# Point mutations in a helical minibinder against a MarR family regulator

An arginine on a helix near the target's N-terminus marked one end of the binding site, with both an acidic and a basic binder side chain close by. The target was a DNA-binding MarR family transcriptional regulator from Streptosporangiales, and the binder was a 72-residue minibinder. All complexes described here were modeled, and all binding outcomes were predicted from them rather than measured.

Target sequence: MPSQPRDLAHDLSQILRDLVTLIRRSTDPGLLSAPQISILSSLEHGPRRITALAGEHGVRTPTMTTHITRLQAAGTVHRGTDAADGRAVVVELTDHGRRLLATARQARIDHLTARLRHLTDDERSAIAAALPHLAKLTAAPDPESLPPAARTPRRDQEDQEN

Starting binder sequence: MSDKERAELLVRMLQDTYDEQDEAMFELREALTEVAFTGSEAGRRRAEEARARIGRLDRRIARLKAQIDALR

The binder's first helix ran across the target from Arg70 to Arg17, while its second helix met Gly58 and Thr63. Each variant carried one binder mutation and was compared with the working design, the best obtained up to that point.

## I54F

I54F enlarged Ile54, a residue of the binder's second helix that packed against target Thr63. The mutation was predicted to impair binding severely. No reliable pose emerged, possibly because a rigid aromatic ring could not fit the space occupied by isoleucine.

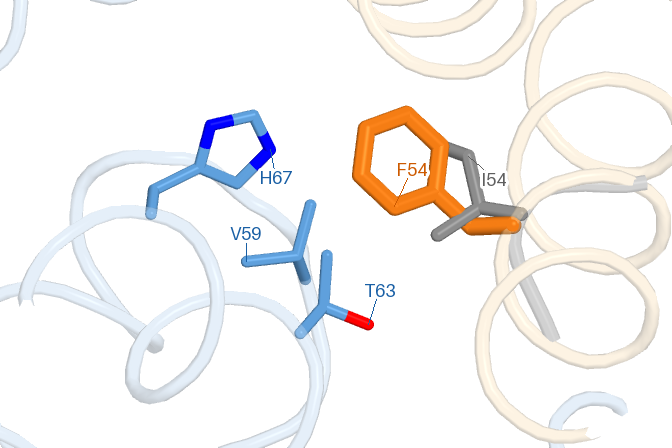
I54F laid onto the earlier pose near target Val59, Thr63 and His67, with the old side chain gray, the new one orange and target residues blue. Here and below, any dashes link polar atoms that lie close in one sampled model; some don't hold up in repeat predictions, and the text doesn't count them.

## E34L

E34L removed the charge of Glu34, which formed a salt bridge from the first helix to target Arg17. Bearing this substitution, the binder was expected to bind with about the same strength, and the working design was retained. The pose shifted, and leucine only grazed target Ser13 and Arg17. The salt bridge thus appeared dispensable in this setting.

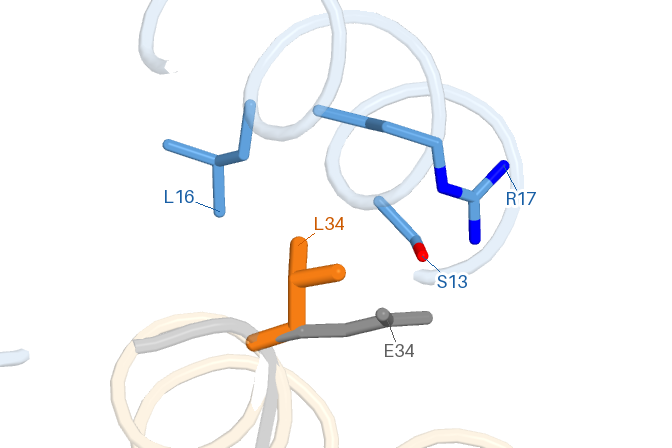
E34L near target Ser13, Leu16 and Arg17, with the old binder laid onto the new pose.

## I54V

I54V trimmed one carbon from the isoleucine resting on target Thr63. When introduced into the binder, it weakened predicted binding, though less than I54F had. The complex again could not be modeled with confidence. With both a larger and a smaller hydrophobic residue disfavored, the position seemed to need a close match in shape.

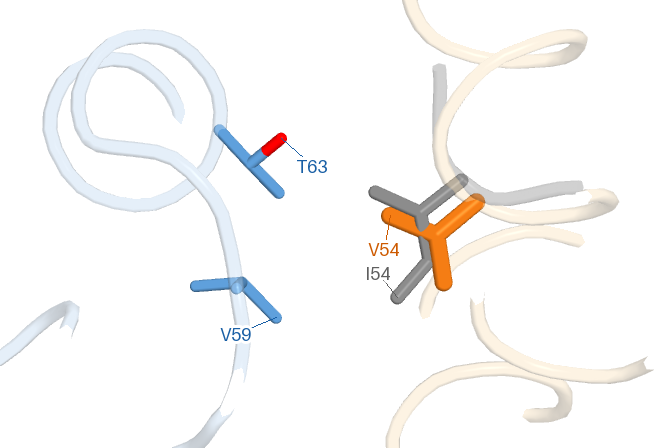
I54V with target Val59 and Thr63.

## M25T

M25T replaced Met25, which reached from the first helix to target Pro35, Val59 and His67. The computed verdict was a greatly impaired binder. Its placement on the target was uncertain. A short, polar threonine presumably could not fill the space between these residues as the long, flexible methionine had.

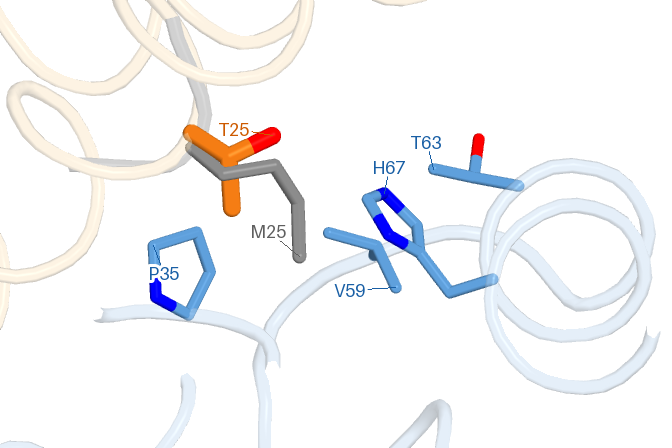
M25T laid onto the earlier pose among target Pro35, Val59, Thr63 and His67.

## F26D

F26D put a carboxylate in place of Phe26, a first-helix residue packed against target Arg24 and Ala34. The mutation probably impaired binding, and by a wide predicted margin. No dependable pose was found. Although an acid might seem suited to a neighboring arginine, the ring's broad nonpolar surface was likely more valuable here.

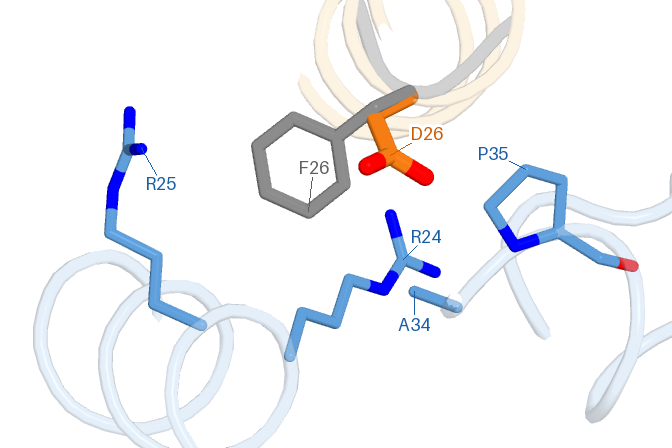
F26D laid onto the earlier pose beside target Arg24, Arg25, Ala34 and Pro35.

## A36Q

A36Q lengthened Ala36, a first-helix residue with no consistent target contact. With this substitution, the binder's modeled affinity was essentially unchanged, and the mutation was not kept. The pose moved, but glutamine also found no steady partner, suggesting that this position had little role in the interface.

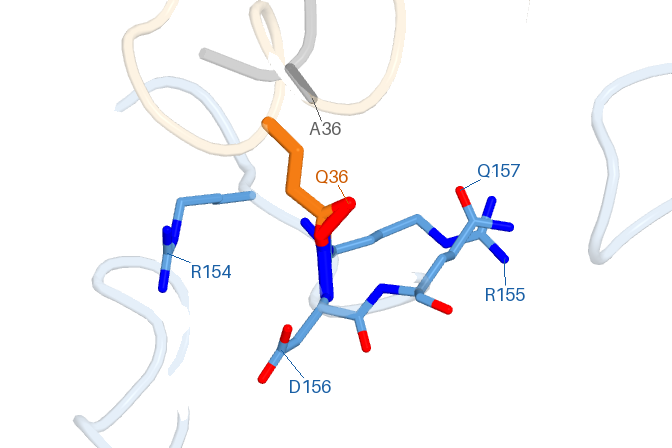
A36Q with target Arg154, Arg155, Asp156 and Gln157.

## R51N

R51N shortened and neutralized Arg51, which hydrogen-bonded from the second helix to the backbone of target Gly58. Its introduction sharply reduced predicted binding. The variant could not be placed reliably. Asparagine can also donate hydrogen bonds, but it probably lacked the reach to meet this target loop.

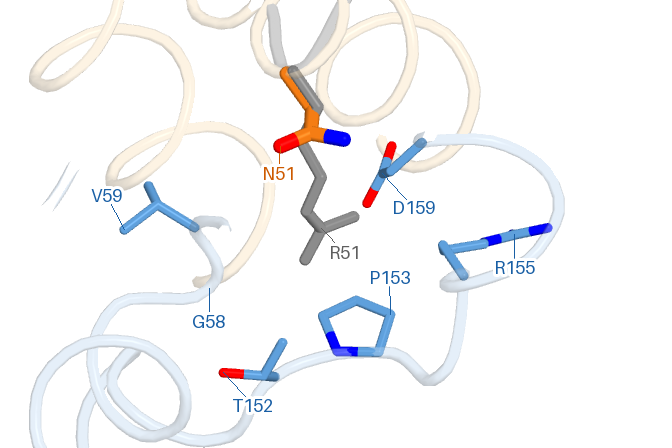
R51N laid onto the earlier pose near target Gly58, Val59, Thr152, Pro153, Arg155 and Asp159.

## F26Q

F26Q exchanged the ring lying against target Arg24 and Ala34 for a neutral amide. The prediction for this variant was a much poorer binder. As with aspartate, the pose was unresolved. Because charged and uncharged replacements fared alike, the loss of aromatic packing was the likeliest common cause.

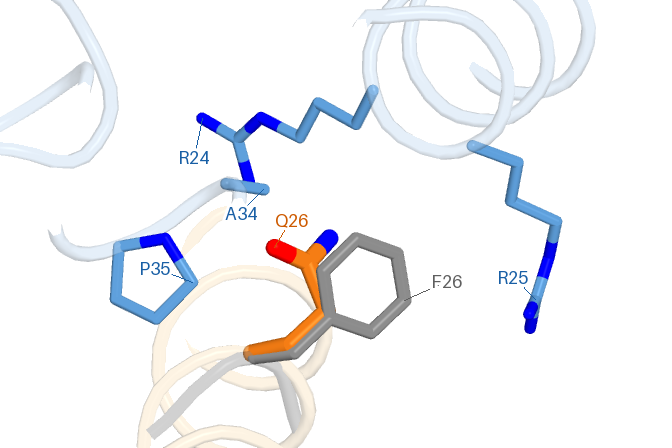
F26Q laid onto the earlier pose beside target Arg24, Arg25, Ala34 and Pro35.

## I61Q

I61Q made a polar residue of Ile61, which lay on the second helix and only brushed target Thr66. The mutation was predicted to weaken binding greatly. Modeling gave no trustworthy pose. So faint a contact did not explain the loss, although isoleucine may have supported packing between the binder's own helices.

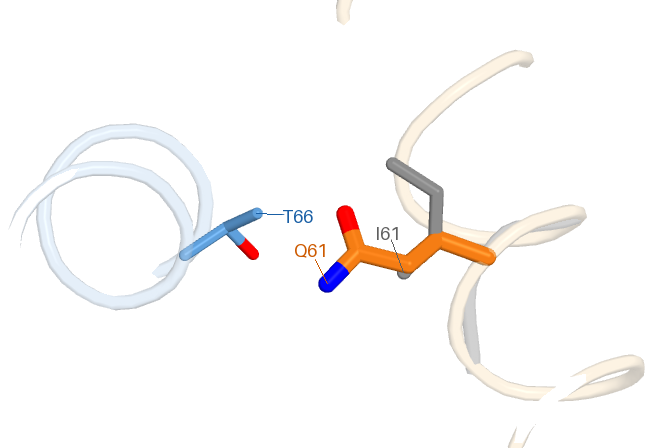
I61Q laid onto the earlier pose near target Thr66.

## D19R

D19R reversed the charge of Asp19, a first-helix residue without a steady target partner. Bearing this substitution, the binder was predicted to bind more strongly, and it became the working design. The pose shifted, but the arginine made no lasting target contact either. Direct contacts therefore did not account for the gain.

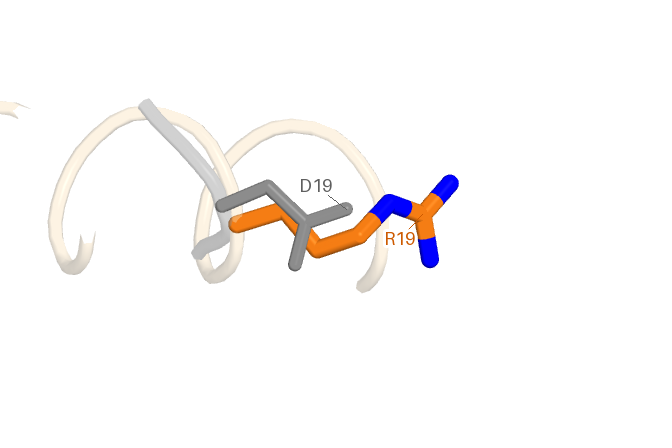
D19R, with no target residue close enough to be drawn.

## R29A

R29A truncated Arg29, which extended from the first helix and lightly touched target Ser38 and His57. When introduced into the working design, it improved computed binding and was carried forward with D19R.

In the shifted pose, Ala29 packed against target Arg24, and binder Phe37 gained packing on Arg17. Binder Arg46 no longer sat close to the like charge of Arg17, while binder Tyr18 lost its contact with Thr66. Removing a bulky cation may have let the helix settle against this arginine-rich surface.

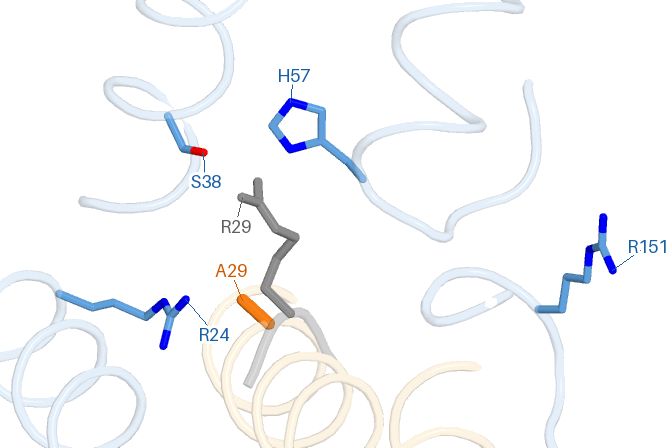
R29A with target Arg24, Ser38, His57 and Arg151.

## D58N

D58N converted Asp58, which packed on and hydrogen-bonded to target Thr63 from the second helix, into its amide. The modeled verdict was a severely impaired binder. No convincing pose was obtained. Since the two side chains are similar in size, the charged carboxylate probably mattered, perhaps as a stronger acceptor for the threonine hydroxyl.

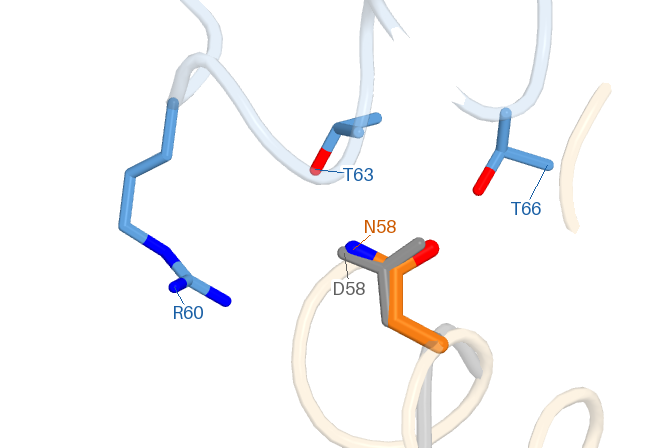
D58N laid onto the earlier pose near target Arg60, Thr63 and Thr66.

## R44H

R44H altered Arg44, a second-helix residue in marginal contact with Arg154 near the target's C-terminus. The mutation probably made no difference to binding, as modeled, and was not adopted. Histidine had no persistent target contact, consistent with a peripheral position that contributed little either way.

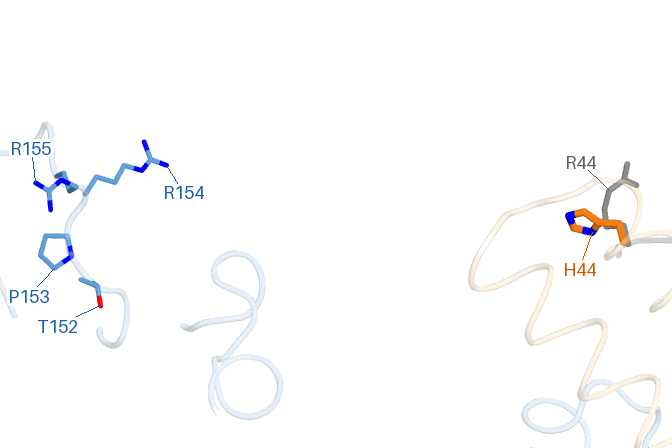
R44H with target Thr152, Pro153, Arg154 and Arg155.

## E34D

E34D shortened the acid paired with target Arg17 by one methylene group. With this substitution, the binder was expected to bind more tightly, and the mutation joined D19R/R29A in the working design.

Asp34 preserved the salt bridge. Elsewhere, binder Thr33 gained packing on target Arg17, Phe37 gained packing on Val20, and Tyr18 returned to Thr66. Given that leucine had been tolerated earlier, the benefit may have come less from the charge itself than from a shorter side chain allowing its neighbors to pack more closely.

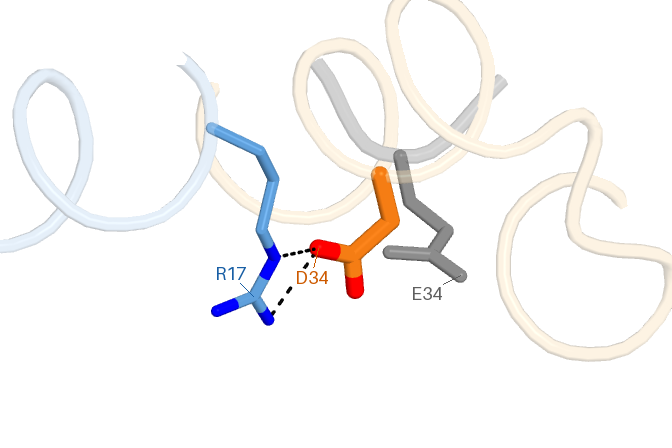
E34D with target Arg17.

## F37L

F37L replaced Phe37, which packed against target Ser13, Leu16, Arg17 and Val20 and hydrogen-bonded to Ser13 through its backbone. Introducing it lowered predicted binding, so phenylalanine was retained.

Leucine kept the backbone bond and the contacts with Leu16 and Arg17, but no longer packed on Ser13 or Val20. Binder Glu30 also lost its packing and salt bridge with target Arg24, and Tyr18 left Thr66. The smaller side chain apparently covered too little of this patch to hold the helix as firmly.

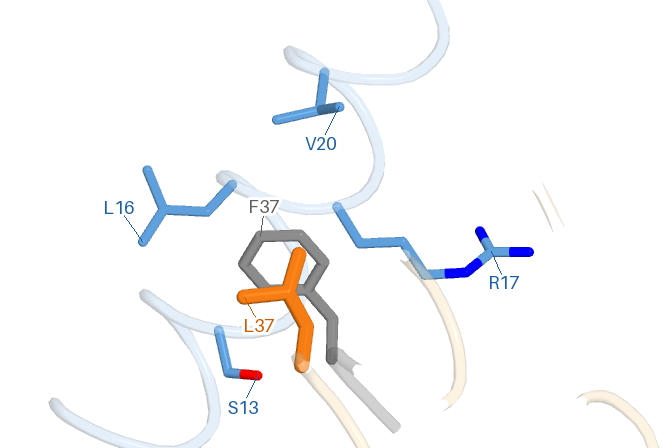
F37L with target Ser13, Leu16, Arg17 and Val20.

## I61V

I61V shortened the isoleucine that skimmed target Thr66 while keeping it hydrophobic. The variant was predicted to be a weaker binder and was set aside. Valine made no steady target contact, binder Tyr18 lost Thr66, and binder Gln21 lost its hydrogen bond to target His67. Together with I61Q, this suggested that the full isoleucine side chain helped position neighboring interface residues.

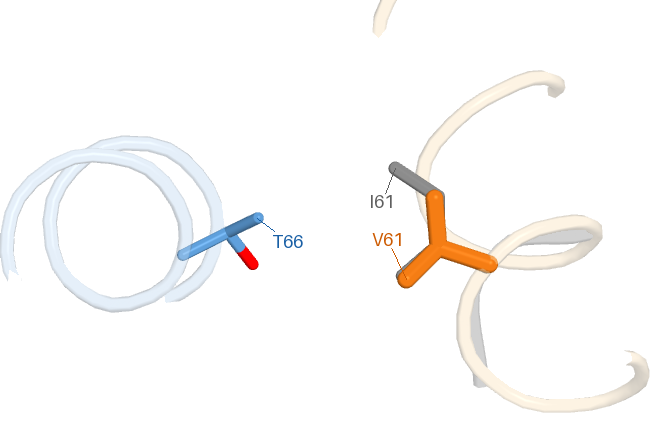
I61V with target Thr66.

## T33V

T33V swapped a hydroxyl for a methyl group on Thr33, which packed on target Arg17 and Val20 and hydrogen-bonded to Arg24. The mutation was computed to impair binding and was not kept.

Valine retained only the Val20 contact. Target Arg24 also lost its packing with binder Ala29 and Glu30 and its salt bridge to Glu30. Because threonine and valine have nearly the same shape, the hydroxyl probably held Arg24 where these other residues could engage it.

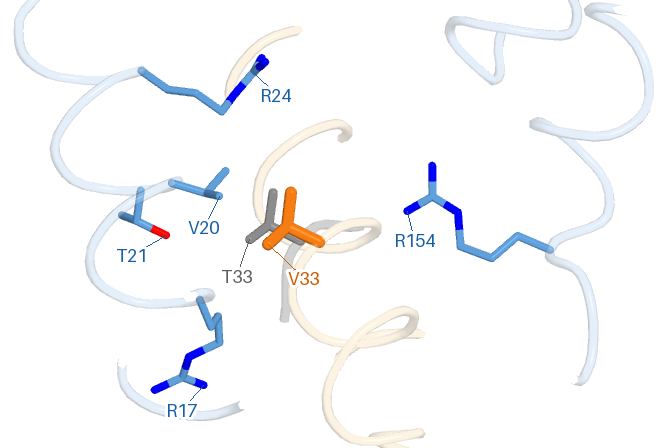
T33V with target Arg17, Val20, Thr21, Arg24 and Arg154.

## The final design

The best design overall was D19R/R29A/E34D. It had a confidently modeled interface and was predicted to bind far better than the starting binder.

Final binder sequence: MSDKERAELLVRMLQDTYREQDEAMFELAEALTDVAFTGSEAGRRRAEEARARIGRLDRRIARLKAQIDALR

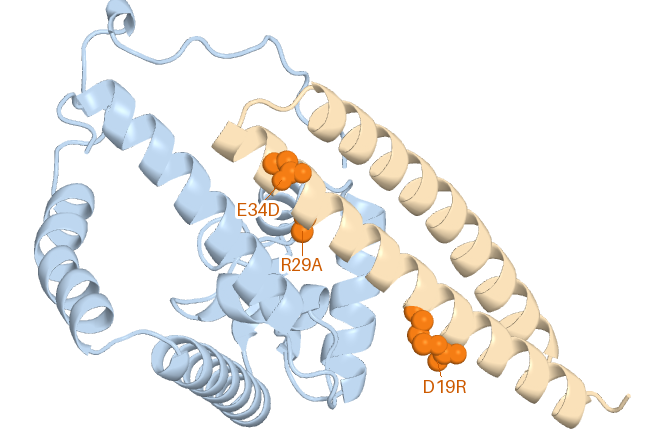
The final complex, with the target pale blue, the binder pale orange and the side chains changed by D19R/R29A/E34D as orange spheres.

## What the predictions favored

Along the binder's first helix, the predictions favored large hydrophobic side chains: Met25 against target Pro35, Val59 and His67, Phe26 against Arg24, Arg25 and Ala34, and Phe37 against Ser13, Leu16, Arg17 and Val20. Near the target's arginines, they favored a small residue at binder position 29, a hydroxyl at 33 for Arg24, and a short acid at 34 for Arg17. Binder Glu30 formed salt bridges with Arg24 and Arg25, and Asp22 with Arg70, although neither was mutated. Arginine was preferred to aspartate at position 19 for reasons the contacts left open.

On the second helix, the models favored a long hydrogen-bond donor at position 51 for the backbone of target Gly58, isoleucine at 54 and a carboxylate at 58 for Thr63, and isoleucine at 61 near Thr66. Binder positions 36 and 44 tolerated the replacements tried.

The changes to avoid, by these predictions, were smaller or polar replacements of the hydrophobic anchors, extra bulk at position 54, and weakening the hydrogen-bonding groups at 33, 51 and 58. Even conservative substitutions were costly where the interface appeared to depend on exact shape or a particular polar group.